# Edits to a minibinder for a Roseburia DUF3343 protein

A proline at the end of a short strand marked this site on a DUF3343 domain-containing protein from an unclassified Roseburia. Hydrophobic residues lay beside it, with a charged helix nearby. All structures and outcomes here are unverified predictions from a structural model, not measurements.

Target sequence: MRQKHRQLIITFSTTTQALRVEKFCQENGICGRMIPVPGEIKAGCGLAWKTEPQEQEHIAGKLQQAGMEWETMTVMELY

Starting binder, 85 residues: QSLFKNFKDFLKLAENLVKSFIDEYLGGKGEDFKIPEDQKKDKKSMKKLFAEAMKMAKSEKDKKKVEKLEKIFNKAYEEFIKKNN

Here is the predicted structure of the unmutated complex.
């Protein structure tokens, strides 16, 4: 049976913010993938970047240096 | 800076999200998802992409999730067009 895992979830206020971050992460080899948020997540545009919790400081630094915006960055348990 | 160079880049993003959706919500393997051959690089191609995803959804709950995802991407497509036109 699949177990829930702790994941870092980055949400975005607009789809444009989400798409900018996904393109940036893919171009820079940043770990993670863009996913549709589950219905339980009510903030944002409905897209989120999912990655490992230990990546939080690294990704936040990279996004800030690149002038990328996001809404929230939290650890939650997802399948 | 332009967010995407062309619709092909945007469609690639949509394909990645459909694969992620299959992995996260449909209990399938996103790598088994067949991406339609892109003969036209327009909104029809994106609509066909989500039609293929709908074929993989087996329950009404999953079909509603595909519909929600398509609505999100239709909105994102409109925003993409405005910024690249």
């Amino acid at each position: 049976m699949r177990q829930k895992h702790r994941q870092l979830i980055i949400t975005f206020s607009t789809t444009t913010q989400a798409l900018r971050v996904e393109k940036f992460c893919q171009e820079n080899g940043i770990c993670g993938r863009m996913i549709p948020v589950p219905g339980e997540i009510k903030a944002g545009c409905g897209l989120a970047w999912k990655t490992e919790p230990q990546e939080q400081e690294h990704i936040a630094g990279k996004l800030q240096q690149a002038g990328m915006e996001w809404e929230t960055m939290t650890v939650m348990e997802l399948y | 800076q332009s967010l995407f160079k062309n619709f092909k880049d945007f469609l690639k993003l949509a394909e990645n999200l459909v694969k992620s959706f299959i992995d996260e919500y449909l209990g399938g393997k996103g790598e088994d998802f067949k991406i339609p051959e892109d003969q036209k690089k327009d909104k029809k191609s994106m609509k066909k992409l989500f039609a293929e995803a709908m074929k993989m959804a087996k329950s009404e709950k999953d079909k509603k999730k595909v519909e929600k995802l398509e609505k999100i991407f239709n909105k994102a497509y409109e925003e993409f067009i405005k910024k690249n036109n």

The binder's first helix ran along target R33 to P36, its third helix reached target T15, G46 and L47, and its opening loop rested on target L19. Edited positions always belong to the binder. Each variant was compared with the baseline, the best design up to that point.

## 1. Position 20

The edit was S to Q at position 20, in the first helix. The serine packed on target I35 and hydrogen-bonded to R33 and the M34 backbone. When glutamine was introduced, the predicted complex was weaker, with no reliable pose. A longer side chain probably did not fit so close to the strand.

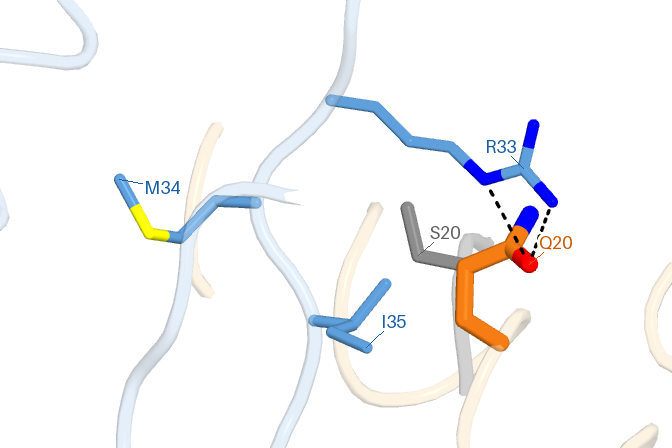
S to Q at position 20 beside target R33, M34 and I35, with the old side chain gray, the new one orange and target residues blue. Dashes in these pictures mark polar contacts in a single prediction; some don't hold up in repeat predictions, and the text doesn't count them.

## 2. Position 3

L to D at position 3 replaced a loop leucine lying against target L19 and R20. Against the baseline, predicted binding was about equivalent. The aspartate only grazed target R20 and K23, suggesting that the leucine's packing was dispensable here.

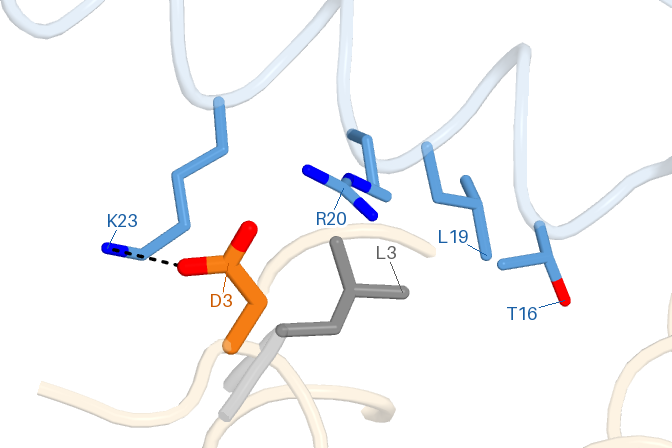
L to D at position 3, with target L19, R20 and K23.

## 3. Position 24

E to Q at position 24 neutralized a first-helix residue that packed on target I35 and formed a salt bridge with K50. The edit left the predicted interaction essentially alone. Glutamine kept the packing and hydrogen-bonded to K50, so a polar partner apparently sufficed, although binder D9 lost its salt bridge to target K23. The starting design remained the baseline.

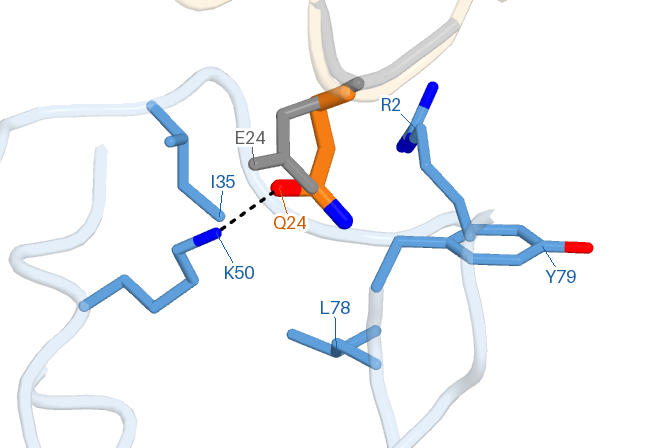
E to Q at position 24, with target I35 and K50.

## 4. Positions 4, 17 and 69

This variant combined F to I at position 4, L to K at 17 and L to G at 69. Binder F4 touched target L19 and K23, binder L17 sat on target M34, I35, P36 and L47, and binder L69 met P36. Predicted recognition was far poorer, and no dependable pose emerged. Putting a charge on a hydrophobic patch was one plausible cause.

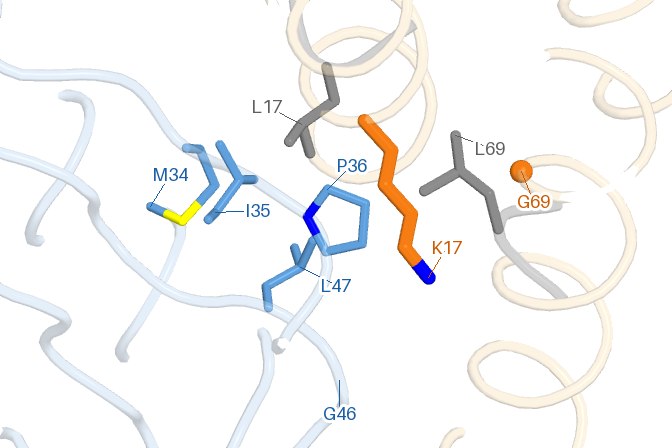
L to K at position 17 and L to G at 69, with target M34, I35, P36 and L47.

## 5. Positions 4, 20 and 79

The edits were F to W at position 4, S to P at 20 and E to S at 79. The old residues contacted target L19 and K23, the strand, and T16, respectively. Afterward, predicted affinity was far lower and the binder's placement uncertain. Proline may have distorted the helix where it met the strand, though no edit was isolated.

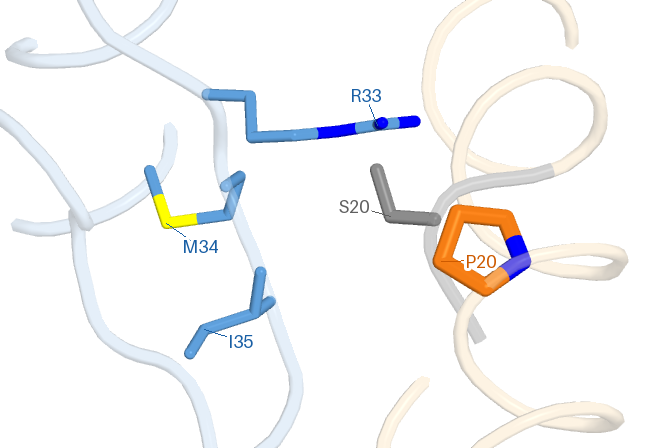
S to P at position 20, with target R33, M34 and I35.

## 6. Positions 3, 13 and 20

L to Y at position 3, L to R at 13 and S to E at 20 replaced residues touching target L19 and R20, E22, and the strand, respectively. With these installed, the binder was predicted to be far inferior and had no settled pose. Glutamate may have crowded the strand as glutamine seemed to, but the other edits could also have contributed.

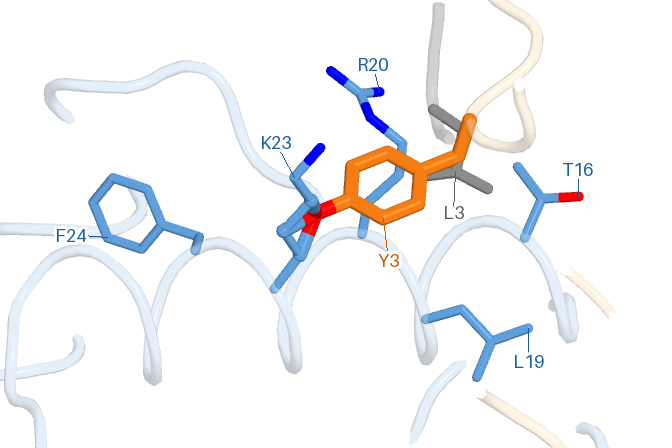
L to Y at position 3, with target L19, R20 and K23.

## 7. Positions 4, 20 and 79

F to W at position 4 returned, now with S to T at 20 and E to D at 79, again altering contacts with target L19 and K23, the strand, and T16. The modelled complex was much weaker and could not be placed reliably. Threonine's extra methyl, tryptophan's bulk or aspartate's shorter reach could each have been responsible.

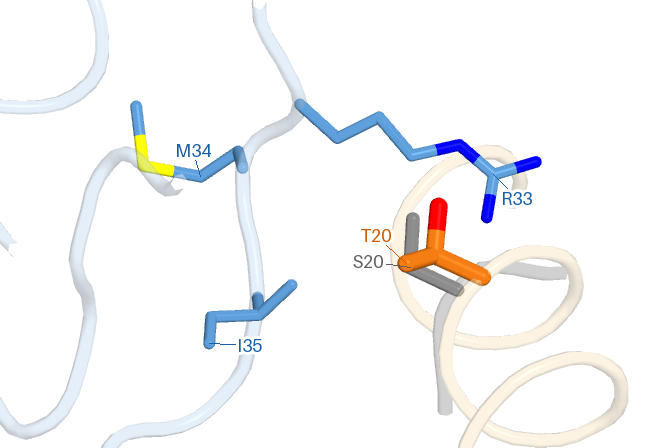
S to T at position 20, with target R33, M34 and I35.

## 8. Position 13

L to P at position 13 replaced a first-helix leucine that packed on target E22. Against the baseline, predicted binding was stronger, and this variant became the new baseline. The proline only brushed target L19 and E22. Binder E24 gained packing on target K50, while the links from binder D9 to target K23 and binder E79 to target T16 disappeared. These contacts did not explain the gain; proline may have reshaped the early helix.

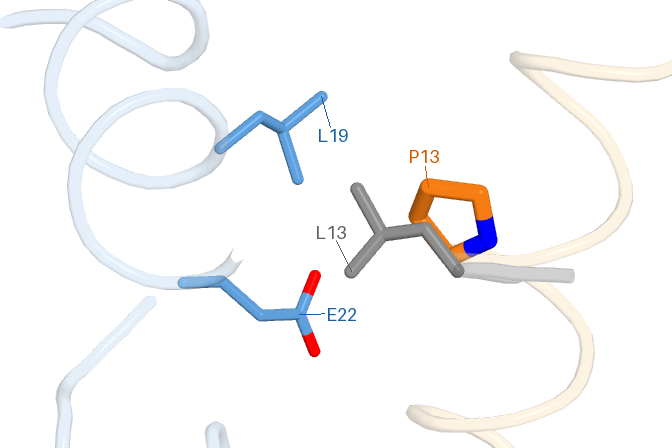
L to P at position 13, with target L19 and E22.

## 9. Positions 17, 24 and 69

This variant carried L to E at position 17, E to S at 24 and L to K at 69. Both leucines covered target P36, while the glutamate's contacts now included I35 and salt bridges to R33 and K50. The edits greatly weakened the predicted interaction, leaving no trustworthy pose. Charges probably suited the surface around P36 poorly, and serine may have been too short to reach K50.

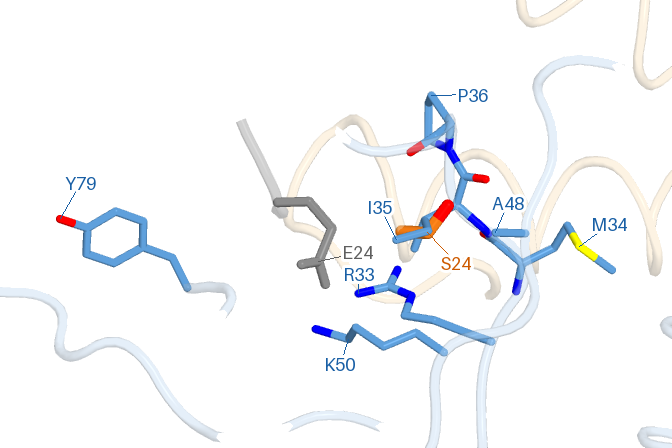
E to S at position 24, laid onto the earlier design's pose, with target R33, I35 and K50.

## 10. Positions 21, 72 and 77

The edits were F to T at position 21, I to K at 72 and Y to L at 77. The phenylalanine packed on target P36, the isoleucine packed on T15, G46 and L47, and the tyrosine made no steady contact. Predicted recognition was much poorer, with the pose unresolved. Losing hydrophobic cover from both helices was a reasonable explanation.

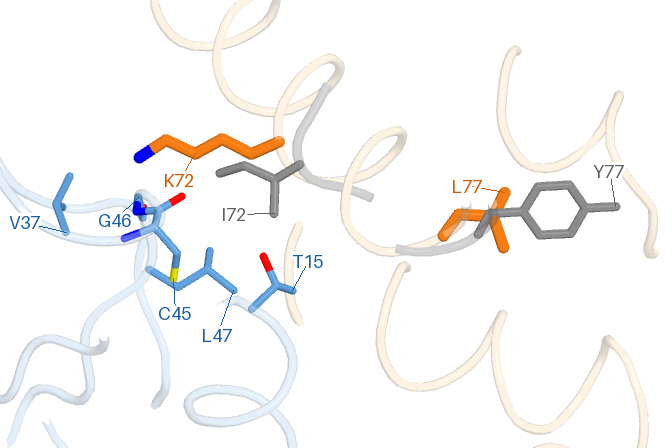
I to K at position 72 and Y to L at 77, laid onto the earlier design's pose, with target T15, G46 and L47.

## 11. Position 65

K to N at position 65 shortened a third-helix residue that lightly touched target V37 and G39. After this edit, computed affinity was far lower. Asparagine made no steady contact, although binder E79 regained its hydrogen bond to target T16. Lysine's reach may have mattered, but so faint a contact hardly explained the drop.

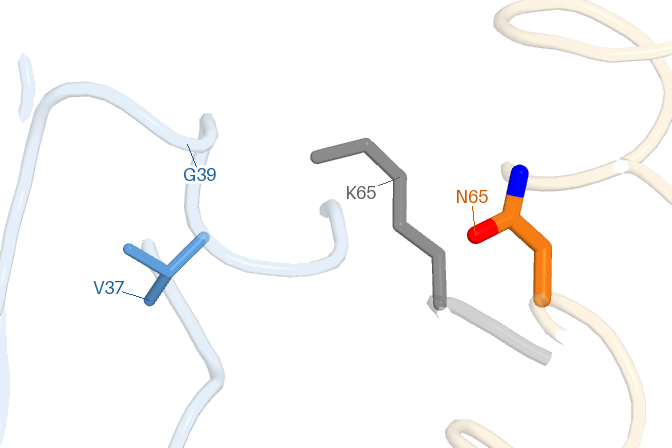
K to N at position 65, with target V37 and G39.

## 12. Positions 16, 17 and 20

N to K at position 16, L to F at 17 and S to I at 20 all fell in the first helix. The asparagine grazed target E22 and Q26, and the others lay along the strand. The resulting binder was predicted to be far inferior, without a dependable pose. The added bulk may have held the helix off the target.

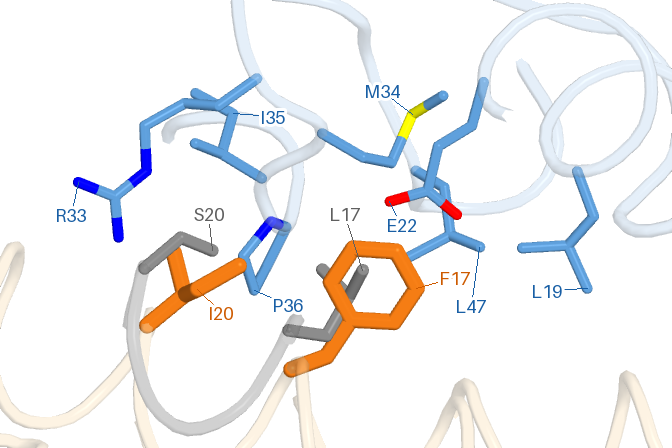
L to F at position 17 and S to I at 20, with target R33 to P36 and L47.

## 13. Position 4

F to V at position 4 shrank a loop residue resting on target L19. With valine introduced, the predicted complex was far weaker and its arrangement uncertain. Since the isoleucine and tryptophan variants also fared badly, albeit alongside other edits, phenylalanine's particular shape may have mattered.

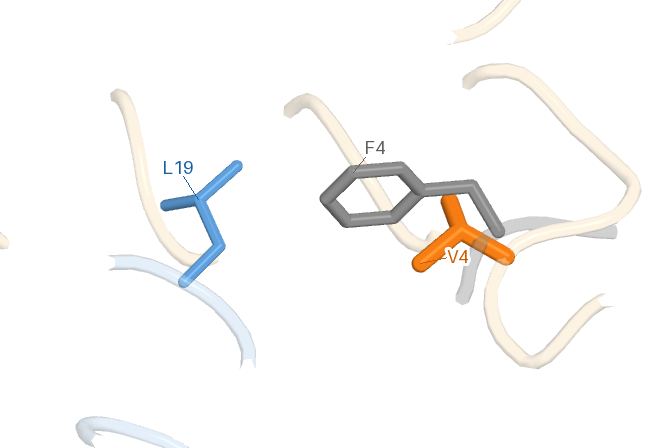
F to V at position 4, with target L19.

## 14. Positions 1, 45 and 49

Q to S at position 1 was joined by S to A at 45 and L to M at 49, both in the second helix. None of the old residues steadily touched the target. Against the baseline, predicted binding was far stronger, and all three edits were carried forward. The new residues made no steady contact either, but binder P13 now packed on target L19. The effect was probably indirect, through the binder's fold, and no single edit could be credited.

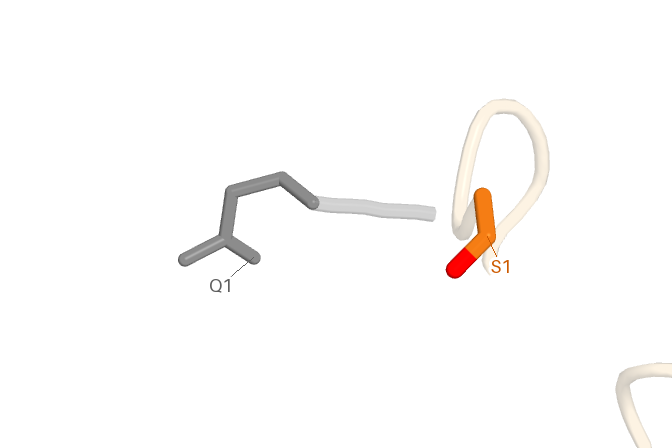
Q to S at position 1, with the old binder laid onto the new pose and no target residue close enough to draw.

## 15. Positions 21, 33 and 42

This variant paired F to T at position 21, which packed on target P36, with F to Y at 33 and D to T at 42, loop positions without steady contact. Together they sharply weakened the predicted interaction. The pose shifted, with binder T21 only skimming P36 and binder T42 packing there. Binder K65 lost a hydrogen bond to the target V37 backbone, and binder L69 and I72 left target P36 and T15. The ring at 21 may have anchored the pose, though the loop edits were also suspect.

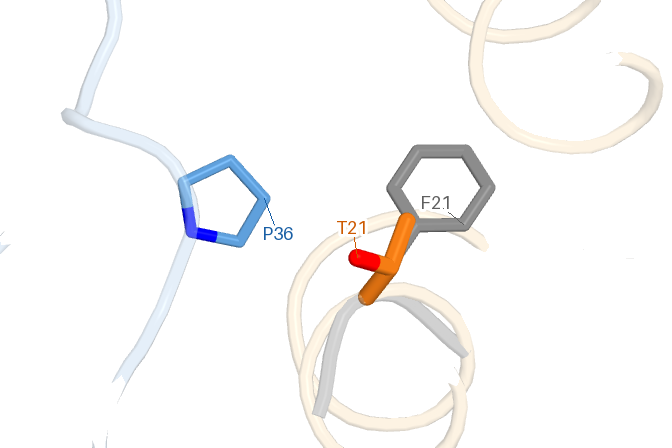
F to T at position 21, with target P36.

## 16. Positions 3, 14 and 29

L to D at position 3 came with A to V at 14 and K to P at 29. Only the leucine had steady contacts, with target L19, R20 and K23. Predicted recognition was far poorer. Binder D3 formed a salt bridge with target R20 and binder V14 packed on target L19, while binder K65 lost its bond to target V37. The aspartate had been neutral in an earlier baseline, which tentatively implicated the other edits.

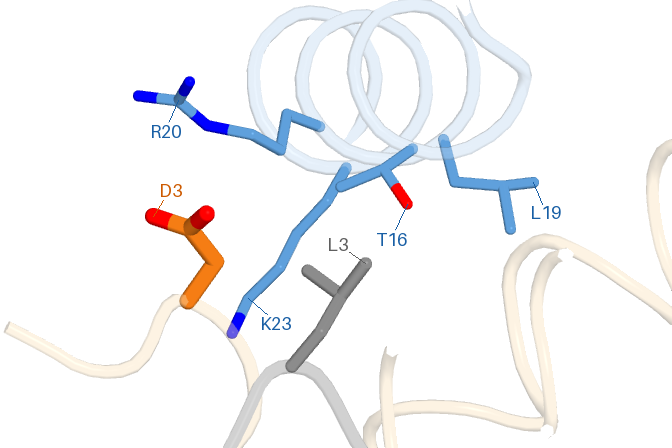
L to D at position 3, with target L19, R20 and K23.

## 17. Position 33

F to Y at position 33 added a hydroxyl to a loop residue with no steady target contact. Afterward, expected affinity was far lower, and no reliable pose was found. The hydroxyl may have disturbed the binder's internal packing, which could also account for variant 15.

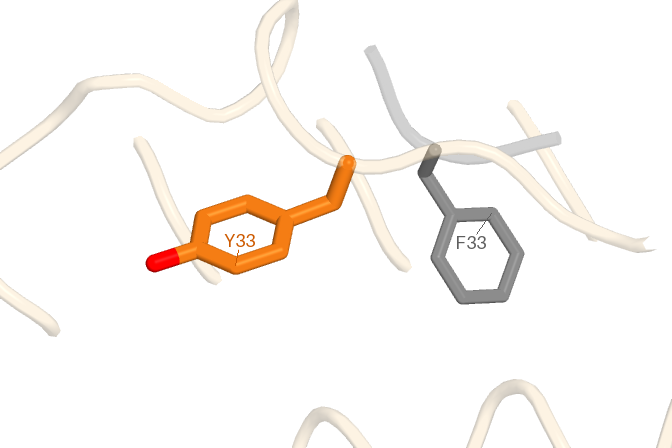
F to Y at position 33, with no target residue close enough to draw.

## 18. Position 19

K to N at position 19 replaced a first-helix lysine that just brushed target R33. With asparagine installed, the binder was predicted to be much inferior and lacked a settled pose. The contacts offered little explanation, though asparagine generally favors helices less than lysine does.

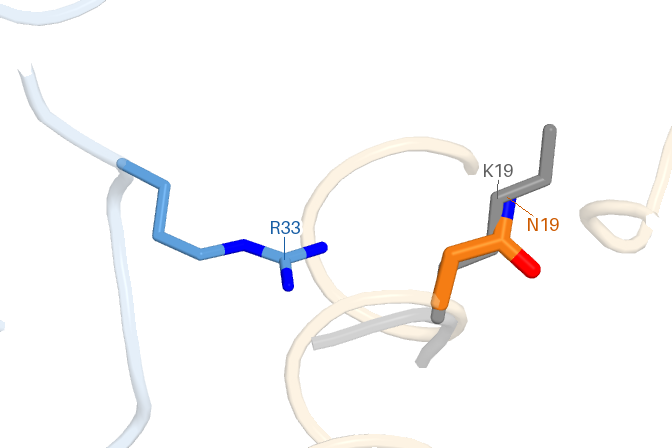
K to N at position 19, with target R33.

## The final design and what the target wants

Variant 14 was best overall, carrying L to P at position 13, Q to S at 1, S to A at 45 and L to M at 49. Its predicted binding was far better than the start's, with a confidently modelled interface.

Final sequence: SSLFKNFKDFLKPAENLVKSFIDEYLGGKGEDFKIPEDQKKDKKAMKKMFAEAMKMAKSEKDKKKVEKLEKIFNKAYEEFIKKNN

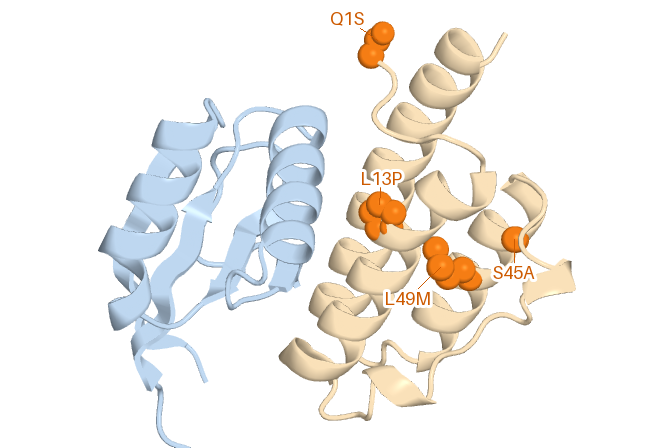
The final complex, with the target pale blue, the binder pale orange and side chains that differ from the start as orange spheres.

The predictions favored hydrophobic cover around target P36 and L47, supplied by binder L17, F21, Y25, L69 and I72, although none was edited alone. They favored a small serine at 20 against the target M34 backbone, phenylalanine at 4 on target L19, and proline over leucine at 13. Binder D23 and E24 paired with target R33 and K50, with glutamine tolerated at 24, while binder Y25 and K65 hydrogen-bonded to the backbone around target V37.

The predictions argued against enlarging position 20, placing charges on the hydrophobic patch, swapping binder K19 or K65 for asparagine, and adding a hydroxyl to binder F33. Residues with little or no target contact accompanied large predicted changes in both directions, so the binder's own fold appeared to deserve as much care as its interface.